Mutating a minibinder against a mycobacterial SDR oxidoreductase

A protein surface made of a strand with helices beside it poses a double chemical problem: the strand's backbone polar groups need hydrogen-bond partners, while the surrounding leucines, valines and isoleucines offer mostly hydrocarbon. Such a site was presented here by an SDR family oxidoreductase from Mycobacteriales, possibly one domain of it, and the binder was a 69-residue miniprotein. Every structure and outcome below was computed, so a change in rank reflects predicted binding, with nothing measured.

Target sequence: NTCAAALPHLVARGGGSLVNISSSAGIKGTPLHVPYTASKHGIVGMTLALANELAAQNIRVNTVHPTGVATGMAPPSMHTLIAEQRPDLVPIFLNALPATLIEASDVSNAVLYLISDESRYVTGLELKVDAGVTIR

Starting binder: SRRIYRFDDIVVDVPDDVRVYREGDRVVIETPDGDVVRVREDQILVFSPDGRTRLRVRFEDGDVRVRYN

Co-folded model of the target and the binder:
């Protein structure tokens, strides 16, 4: 809401780029995380709607979908509990590439691309930085 | 000649001639060069008159860290 209210003044200056951070849970049905998954899917709908609404003003709107990101202090206790209590669900959480987690810089690089002129014709994109978790 | 601002989980590191303030649920960065950035945990909006990117965003320990050079 507030984003749209601020845009008219800035549009006169040559356009912009809006990047929303969602999750692999915004593409895939992530079990045991129902409200989170719903909210992250909602961000995609919002991105597509805003991309259409703001295109004439040369404002691009895109979403980044990371898999789990290494924070340096993240014990994977949720994954341990799933493996113990619901092993049938474990494969849904496994990345395709051989990385348990990605780095924060991997997400930052995607954002950098989307806010720069290198992506000047990219709008409405769901950009996965997800190590392939969503294709399994 | 840099300043570091913290607004909950958003950390902003900018030269001291850059204006930084909170507006609603967003942190706003306005530079002398005419760039405008609006940030919240899950959303980054950038307007840059010349299309060059001087903004770096890093996600660290639950923070969104924004550096403008």
């Amino acid at each position: 809401n507030t984003c749209a209210a601020a845009l008219p003044h800035l549009v006169a200056r040559g356009g912009g780029s809006l990047v929303n951070i969602s999750s692999s849970a915004g593409i895939k049905g992530t079990p045991l995380h129902v409200p989170y998954t719903a909210s992250k899917h909602g961000i995609v709908g919002m991105t597509l709607a805003l991309a259409n609404e703001l295109a004439a003003q040369n404002i691009r709107v895109n979403t980044v979908h990371p898999t789990g990101v290494a924070t340096g202090m993240a014990p994977p206790s949720m994954h341990t509990l799933i493996a113990e209590q619901r092993p049938d669900l474990v494969p849904i959480f496994l990345n395709a590439l051989p990385a348990t987690l990605i780095e924060a810089s991997d997400v930052s690089n995607a954002v950098l691309y989307l806010i720069s002129d290198e992506s000047r014709y990219v709008t409405g994109l769901e950009l996965k930085v997800d190590a392939g978790v969503t294709i399994r | 000649s840099r300043r570091i601002y913290r607004f909950d989980d958003i950390v902003v590191d900018v030269p001291d001639d850059v204006r930084v303030y909170r507006e609603g649920d967003r942190v706003v960065i306005e530079t002398p060069d005419g760039d405008v950035v609006r940030v919240r945990e899950d959303q980054i909006l950038v307007f840059s008159p010349d299309g060059r990117t001087r903004l770096r965003v890093r996600f660290e320990d639950g923070d969104v860290r924004v550096r403008y050079n």

In the starting model, binder strand 6 paired with the target strand running from S17 to I21, and binder strand 7 lay against the target helix bearing S108, V111 and I115. Each round mutated the current lead, initially this design, and was compared with it.

Round 1 changed L to F at position 45 and F to N at position 47, both on strand 6. L45 had packed on target L18, and F47 on target L7, L10, G15 and I59. The pair ranked better and became the current lead. F45 spread across target L10, G16, S17 and L18, while N47 met target R13 and hydrogen-bonded to the G15 backbone. Plausibly the new ring covered the hydrophobic patch while the amide suited the loop, though their contributions were not separated.

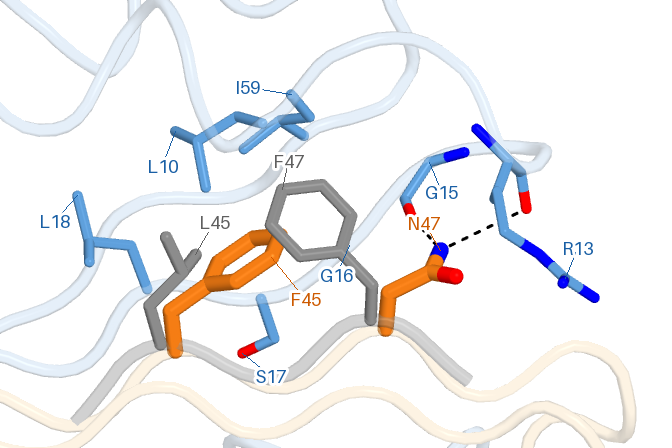
L to F at 45 and F to N at 47 near target L10, R13, G15 and L18, with old side chains gray, new ones orange and target residues blue. Throughout, dashed lines are the polar contacts of just the one model drawn; the description keeps to bonds found in a majority of the models.

Round 2 combined R to G at position 26, on strand 4, with N to F at position 47. R26 had only grazed target T2, and N47 had held the loop at target R13 and G15. This ranked worse and was dropped. G26 made no lasting contact, and F47 packed on target L10 and I59. A second ring may have suited the loop's edge less than a polar group did, but either mutation could be responsible.

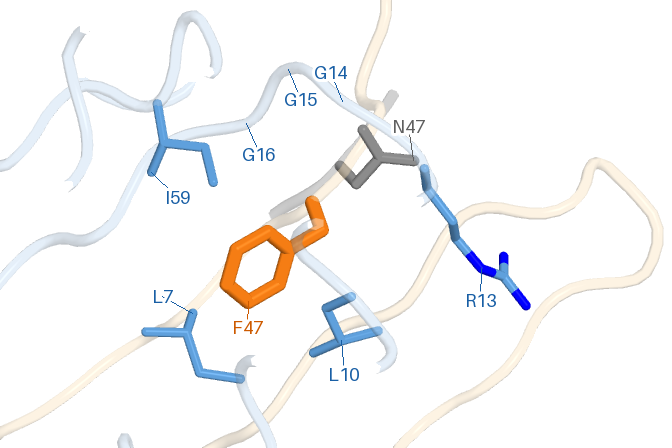
N to F at 47 beside target L10, G15 and I59.

In round 3 came R to D at position 26 and F to E at position 45, replacing the arginine that brushed target T2 and the ring over target L10 and L18. The result ranked worse, so the lead stood. D26 brushed target H9, E45 packed on it, and binder D42 gained a salt bridge to target K40. The leucines had lost their cover, a likely cost of putting a carboxylate there.

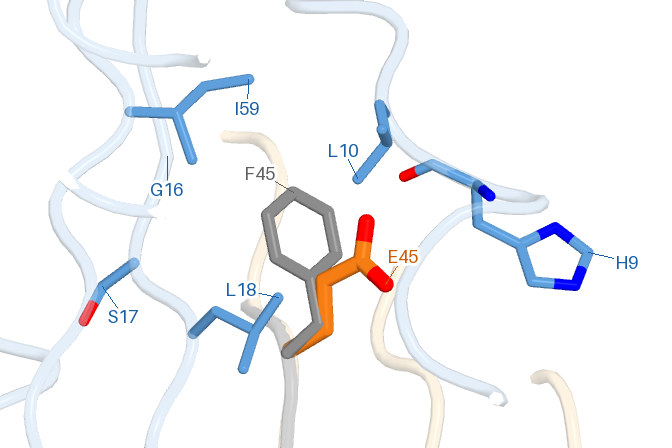
F to E at 45 with target H9, L10 and L18.

Round 4 made one mutation, I to N at position 44. This strand 6 residue had shared a backbone hydrogen bond with target V19 and packed on target I21. The variant ranked far worse and was discarded. It had no reliable pose from which to read contacts. Asparagine is polar and a poorer strand former than isoleucine, so it may have undermined both packing and pairing.

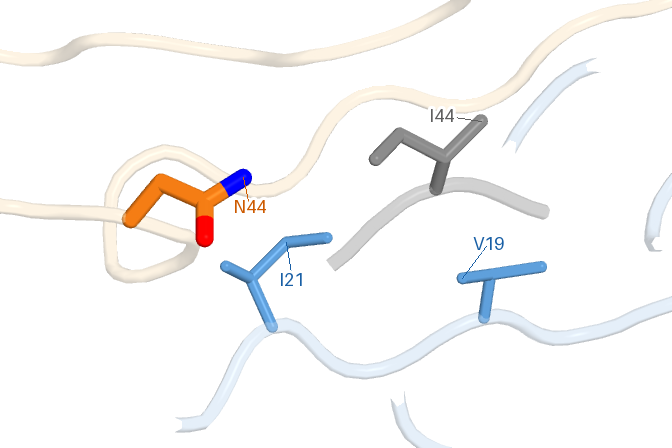
I to N at 44, laid onto the earlier pose, beside target V19 and I21.

Round 5 tried F to H at position 45, over the target's leucines, and G to A at position 51, a loop residue whose backbone had bonded to that of target D117. They ranked worse and were not kept. H45 retained target L10 and L18 but lost G16 and S17, and A51 exchanged its hydrogen bond for packing on target I115. Either the smaller, more polar ring or the altered loop could account for this.

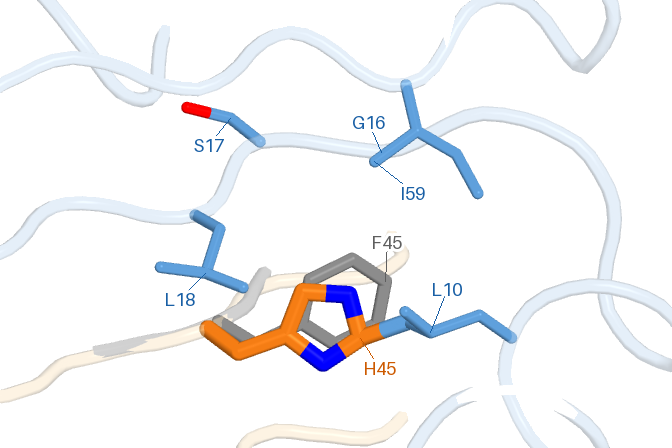
F to H at 45 near target L10, G16, S17 and L18.

Round 6 put N to D at position 47, where the amide had touched target R13 and bonded to the G15 backbone. The ranking stayed about the same, and the lead kept its asparagine. D47 packed on target A12 instead, suggesting that this particular hydrogen bond was dispensable.

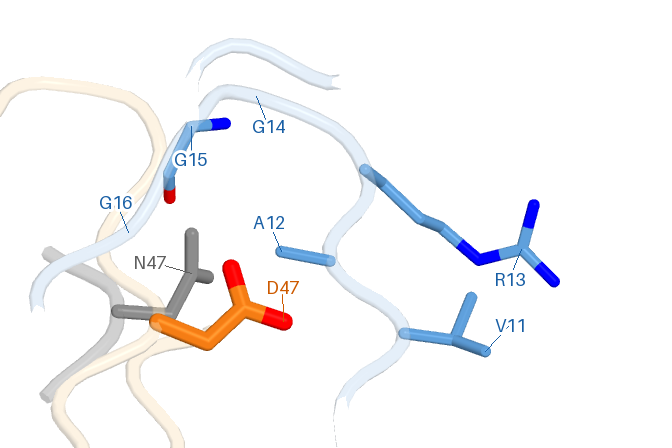
N to D at 47 by target A12, R13 and G15.

For round 7 the mutation was R to Q at position 58, a strand 7 residue just reaching target S108. It made no appreciable difference to the rank and was left aside. Q58 touched the same serine just as lightly, so the positive charge apparently contributed little.

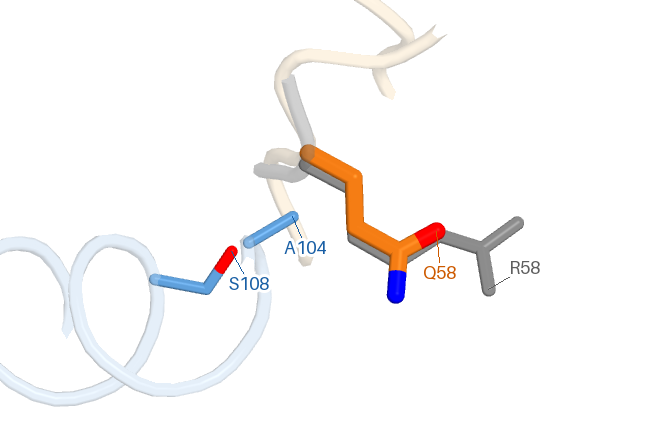
R to Q at 58 near target A104 and S108.

Round 8 brought E to D at position 23 on strand 3, with R to E at position 56 and E to D at position 60 on strand 7. Neither glutamate had a steady target contact, and R56 had skimmed target L112. Together they ranked better, and all entered the lead. D23 now grazed target H9, D60 grazed target V69, T71 and A104, and E56 had no stable partner. Such faint contacts do not explain the gain.

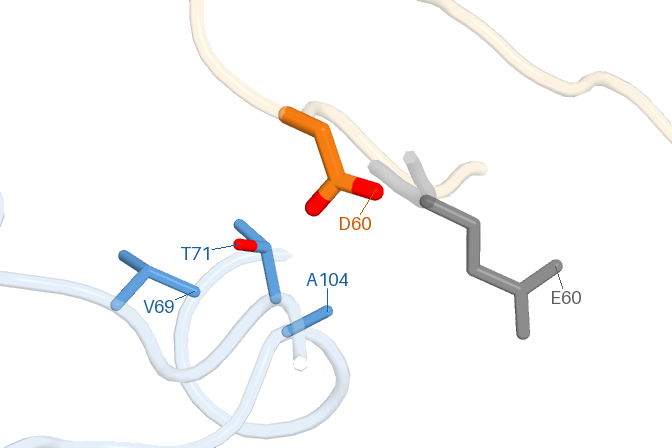
E to D at 60 near target V69, T71 and A104, with the old binder laid onto the new pose.

Round 9 changed R to N at position 40, on strand 5, which had no persistent contact with the target. The design ranked worse and was rejected. N40 had none either, and the contacts leave the loss unexplained; an effect within the binder's own sheet is possible.

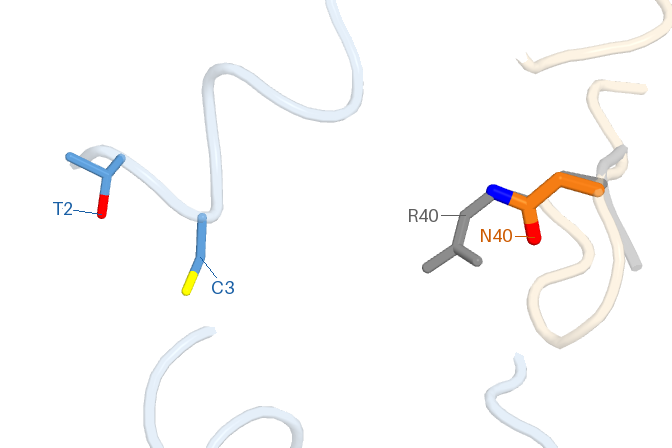
R to N at 40, with target T2 and C3.

Round 10 paired Q to R at position 43 with G to D at position 51. Q43, on strand 6, had packed on target L18 and hydrogen-bonded to N20, while G51 by now only skimmed target D117. The rank was far worse, and neither mutation survived. R43 preserved both interactions, and D51 had no steady contact. A charge within the paired strand or a loop deprived of glycine might be costly, but the contacts do not settle it.

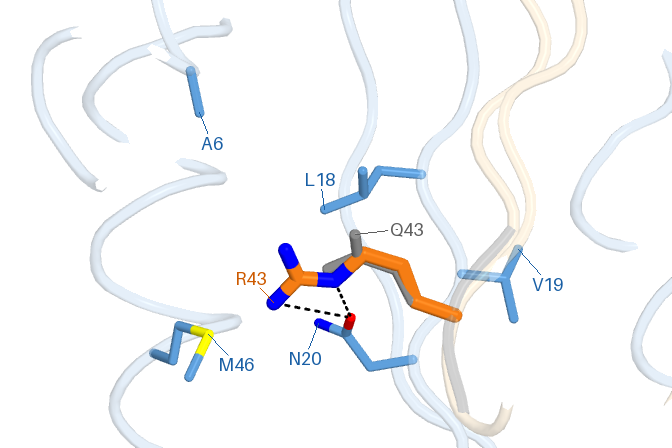
Q to R at 43 beside target L18 and N20.

Round 11 tested R to G at position 26 alone, removing a side chain that now brushed target A6. This ranked better and gave the next lead. G26 held no steady contact, but binder R38 gained packing on target L10, and binder D42 gained target I21 and a salt bridge to K40. Removing the bulky arginine perhaps let other residues settle. It also pointed toward F47 as the liability in round 2, although the background differed.

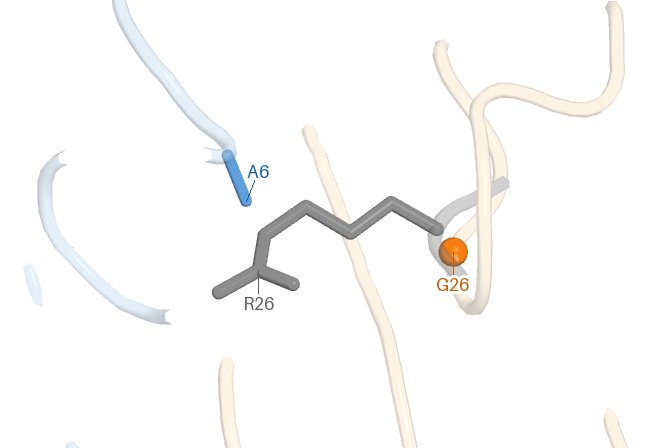
R to G at 26 near target A6.

In round 12, V to T at position 39 altered a strand 5 residue with no regular target partner. The variant ranked level with the lead and was not adopted. T39 likewise stayed clear, consistent with a similarly shaped side chain being tolerated outside the interface.

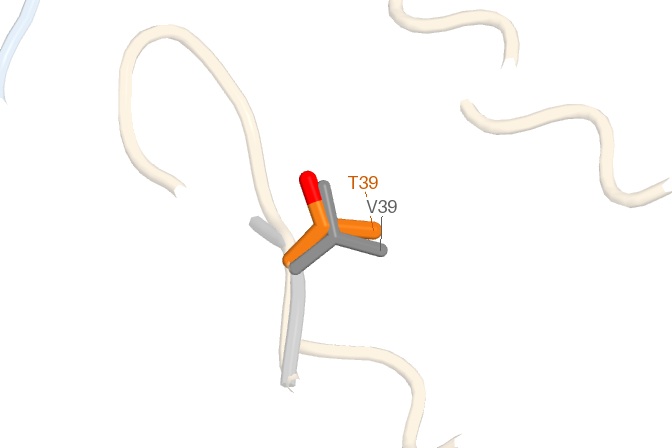
V to T at 39, with no target residue close enough to draw.

Round 13 made D to E at position 42 and Q to M at position 43. D42, in the loop before strand 6, had backbone bonding and packing with target I21 plus the K40 salt bridge; Q43 had touched target C3 and L18 and bonded to N20. Far worse in rank, the variant was abandoned. Its pose had shifted: E42 kept its polar links but lost the packing, and M43 retained only target L18. Methionine cannot replace the amide's hydrogen bonding, though the longer acid may share the blame.

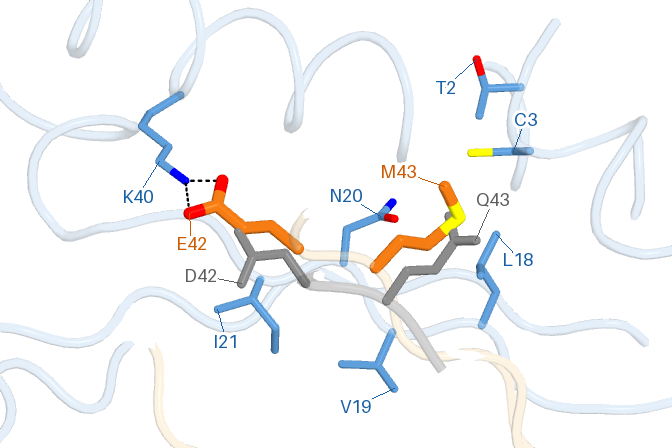
D to E at 42 and Q to M at 43 near target L18, N20, I21 and K40.

Round 14 introduced E to P at position 41, a loop residue without lasting target contact. It ranked far worse, leaving the lead in place. P41 made no contact of its own, but neighbouring D42 stopped packing on target I21. Proline's constrained backbone probably distorted the turn into the pairing strand.

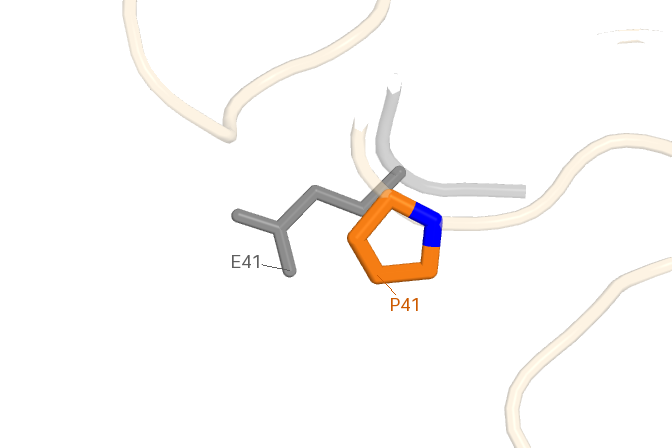
E to P at 41, with no target residue within drawing range.

Round 15 joined T to I at position 53, in the loop before strand 7, with D to Y at position 60. T53 had packed on target I115, and D60 had grazed target T71. The combination ranked better and took over as lead. I53 reached target L112, I115 and S116, and Y60 packed on target A104. Added nonpolar cover at both ends of the helix was a likely reason, with the shares unknown.

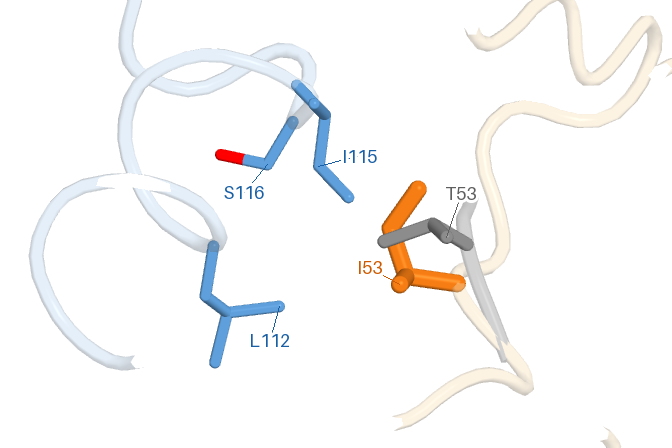
T to I at 53 against target L112, I115 and S116.

Round 16 took F to W at position 45 and F to S at position 59. F45 had by then covered target L7, L10, V11 and G16 to L18, while F59, on strand 7, packed on target I21 and V111. These ranked far worse and were dropped. W45 kept only the leucines, and S59 scarcely reached target I21. Serine probably left a hydrophobic gap, and the larger indole may also have fitted poorly.

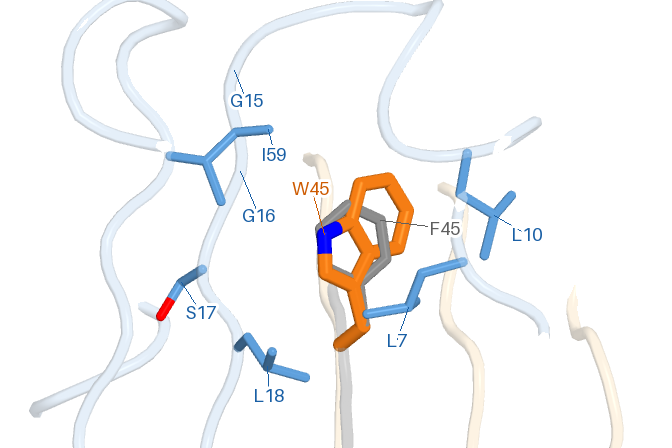
F to W at 45 with target L7, L10 and L18.

Round 17 combined R to F at position 38, F to L at position 45 and Y to D at position 60. Strand 5's R38 had packed on target L10, F45 on its broad patch, and Y60 on target A104. The trio ranked worse and was not retained. F38 only brushed target L10, L45 kept just the leucines, and D60 grazed target T71. Packing thinned at each position, so none could be singled out.

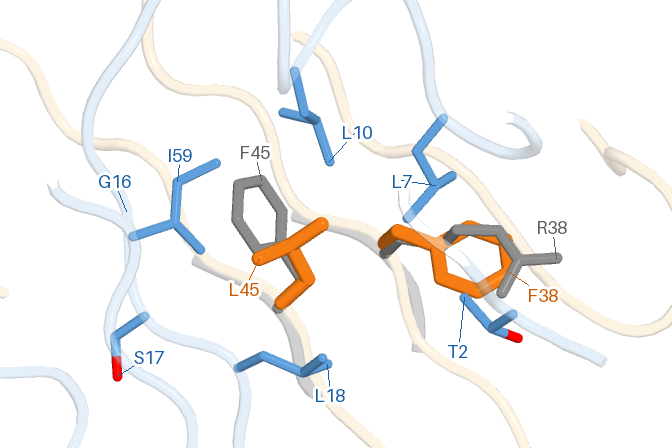
F to L at 45 and R to F at 38 near target L7, L10 and L18.

The best design overall was the lead from round 15, which ranked far better than the start and had a confidently predicted interface. It carried D23, G26, F45, N47, I53, E56 and Y60.

Final binder: SRRIYRFDDIVVDVPDDVRVYRDGDGVVIETPDGDVVRVREDQIFVNSPDGRIRLEVRFYDGDVRVRYN

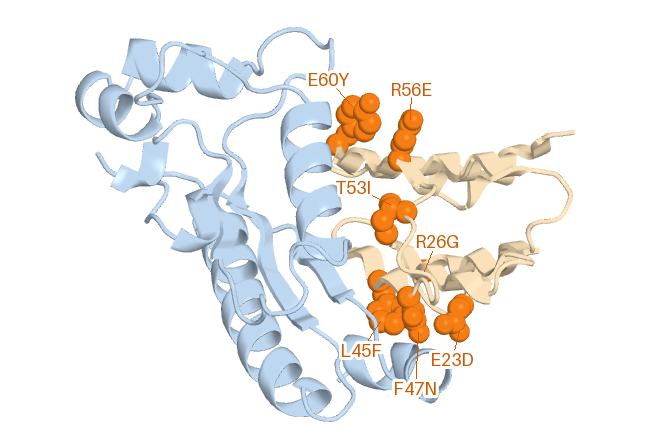
The final complex, with the target pale blue, the binder pale orange and side chains differing from the start as orange spheres.

For this target, the predictions favor backbone pairing from binder positions 42, 44 and 46 to target I21, V19 and S17. Along that stretch they favor aspartate at 42 near target K40, glutamine at 43 for target N20, a hydrophobic strand former at 44, phenylalanine at 45 over the target's leucines, and a small polar residue at 47. Against the target helix from A104 to I115, the preferred design offered nonpolar surface from I53, L55, V57, F59 and Y60, and it did better with glycine than arginine at 26. Many of these preferences rest on combined mutations, and V46, L55 and V57 were never varied.

The clearest things to avoid are asparagine at 44 and proline at 41, followed by asparagine at 40. With less certainty, the predictions also disfavor replacing Q43, F45 or G51, and shrinking F59 to a polar residue.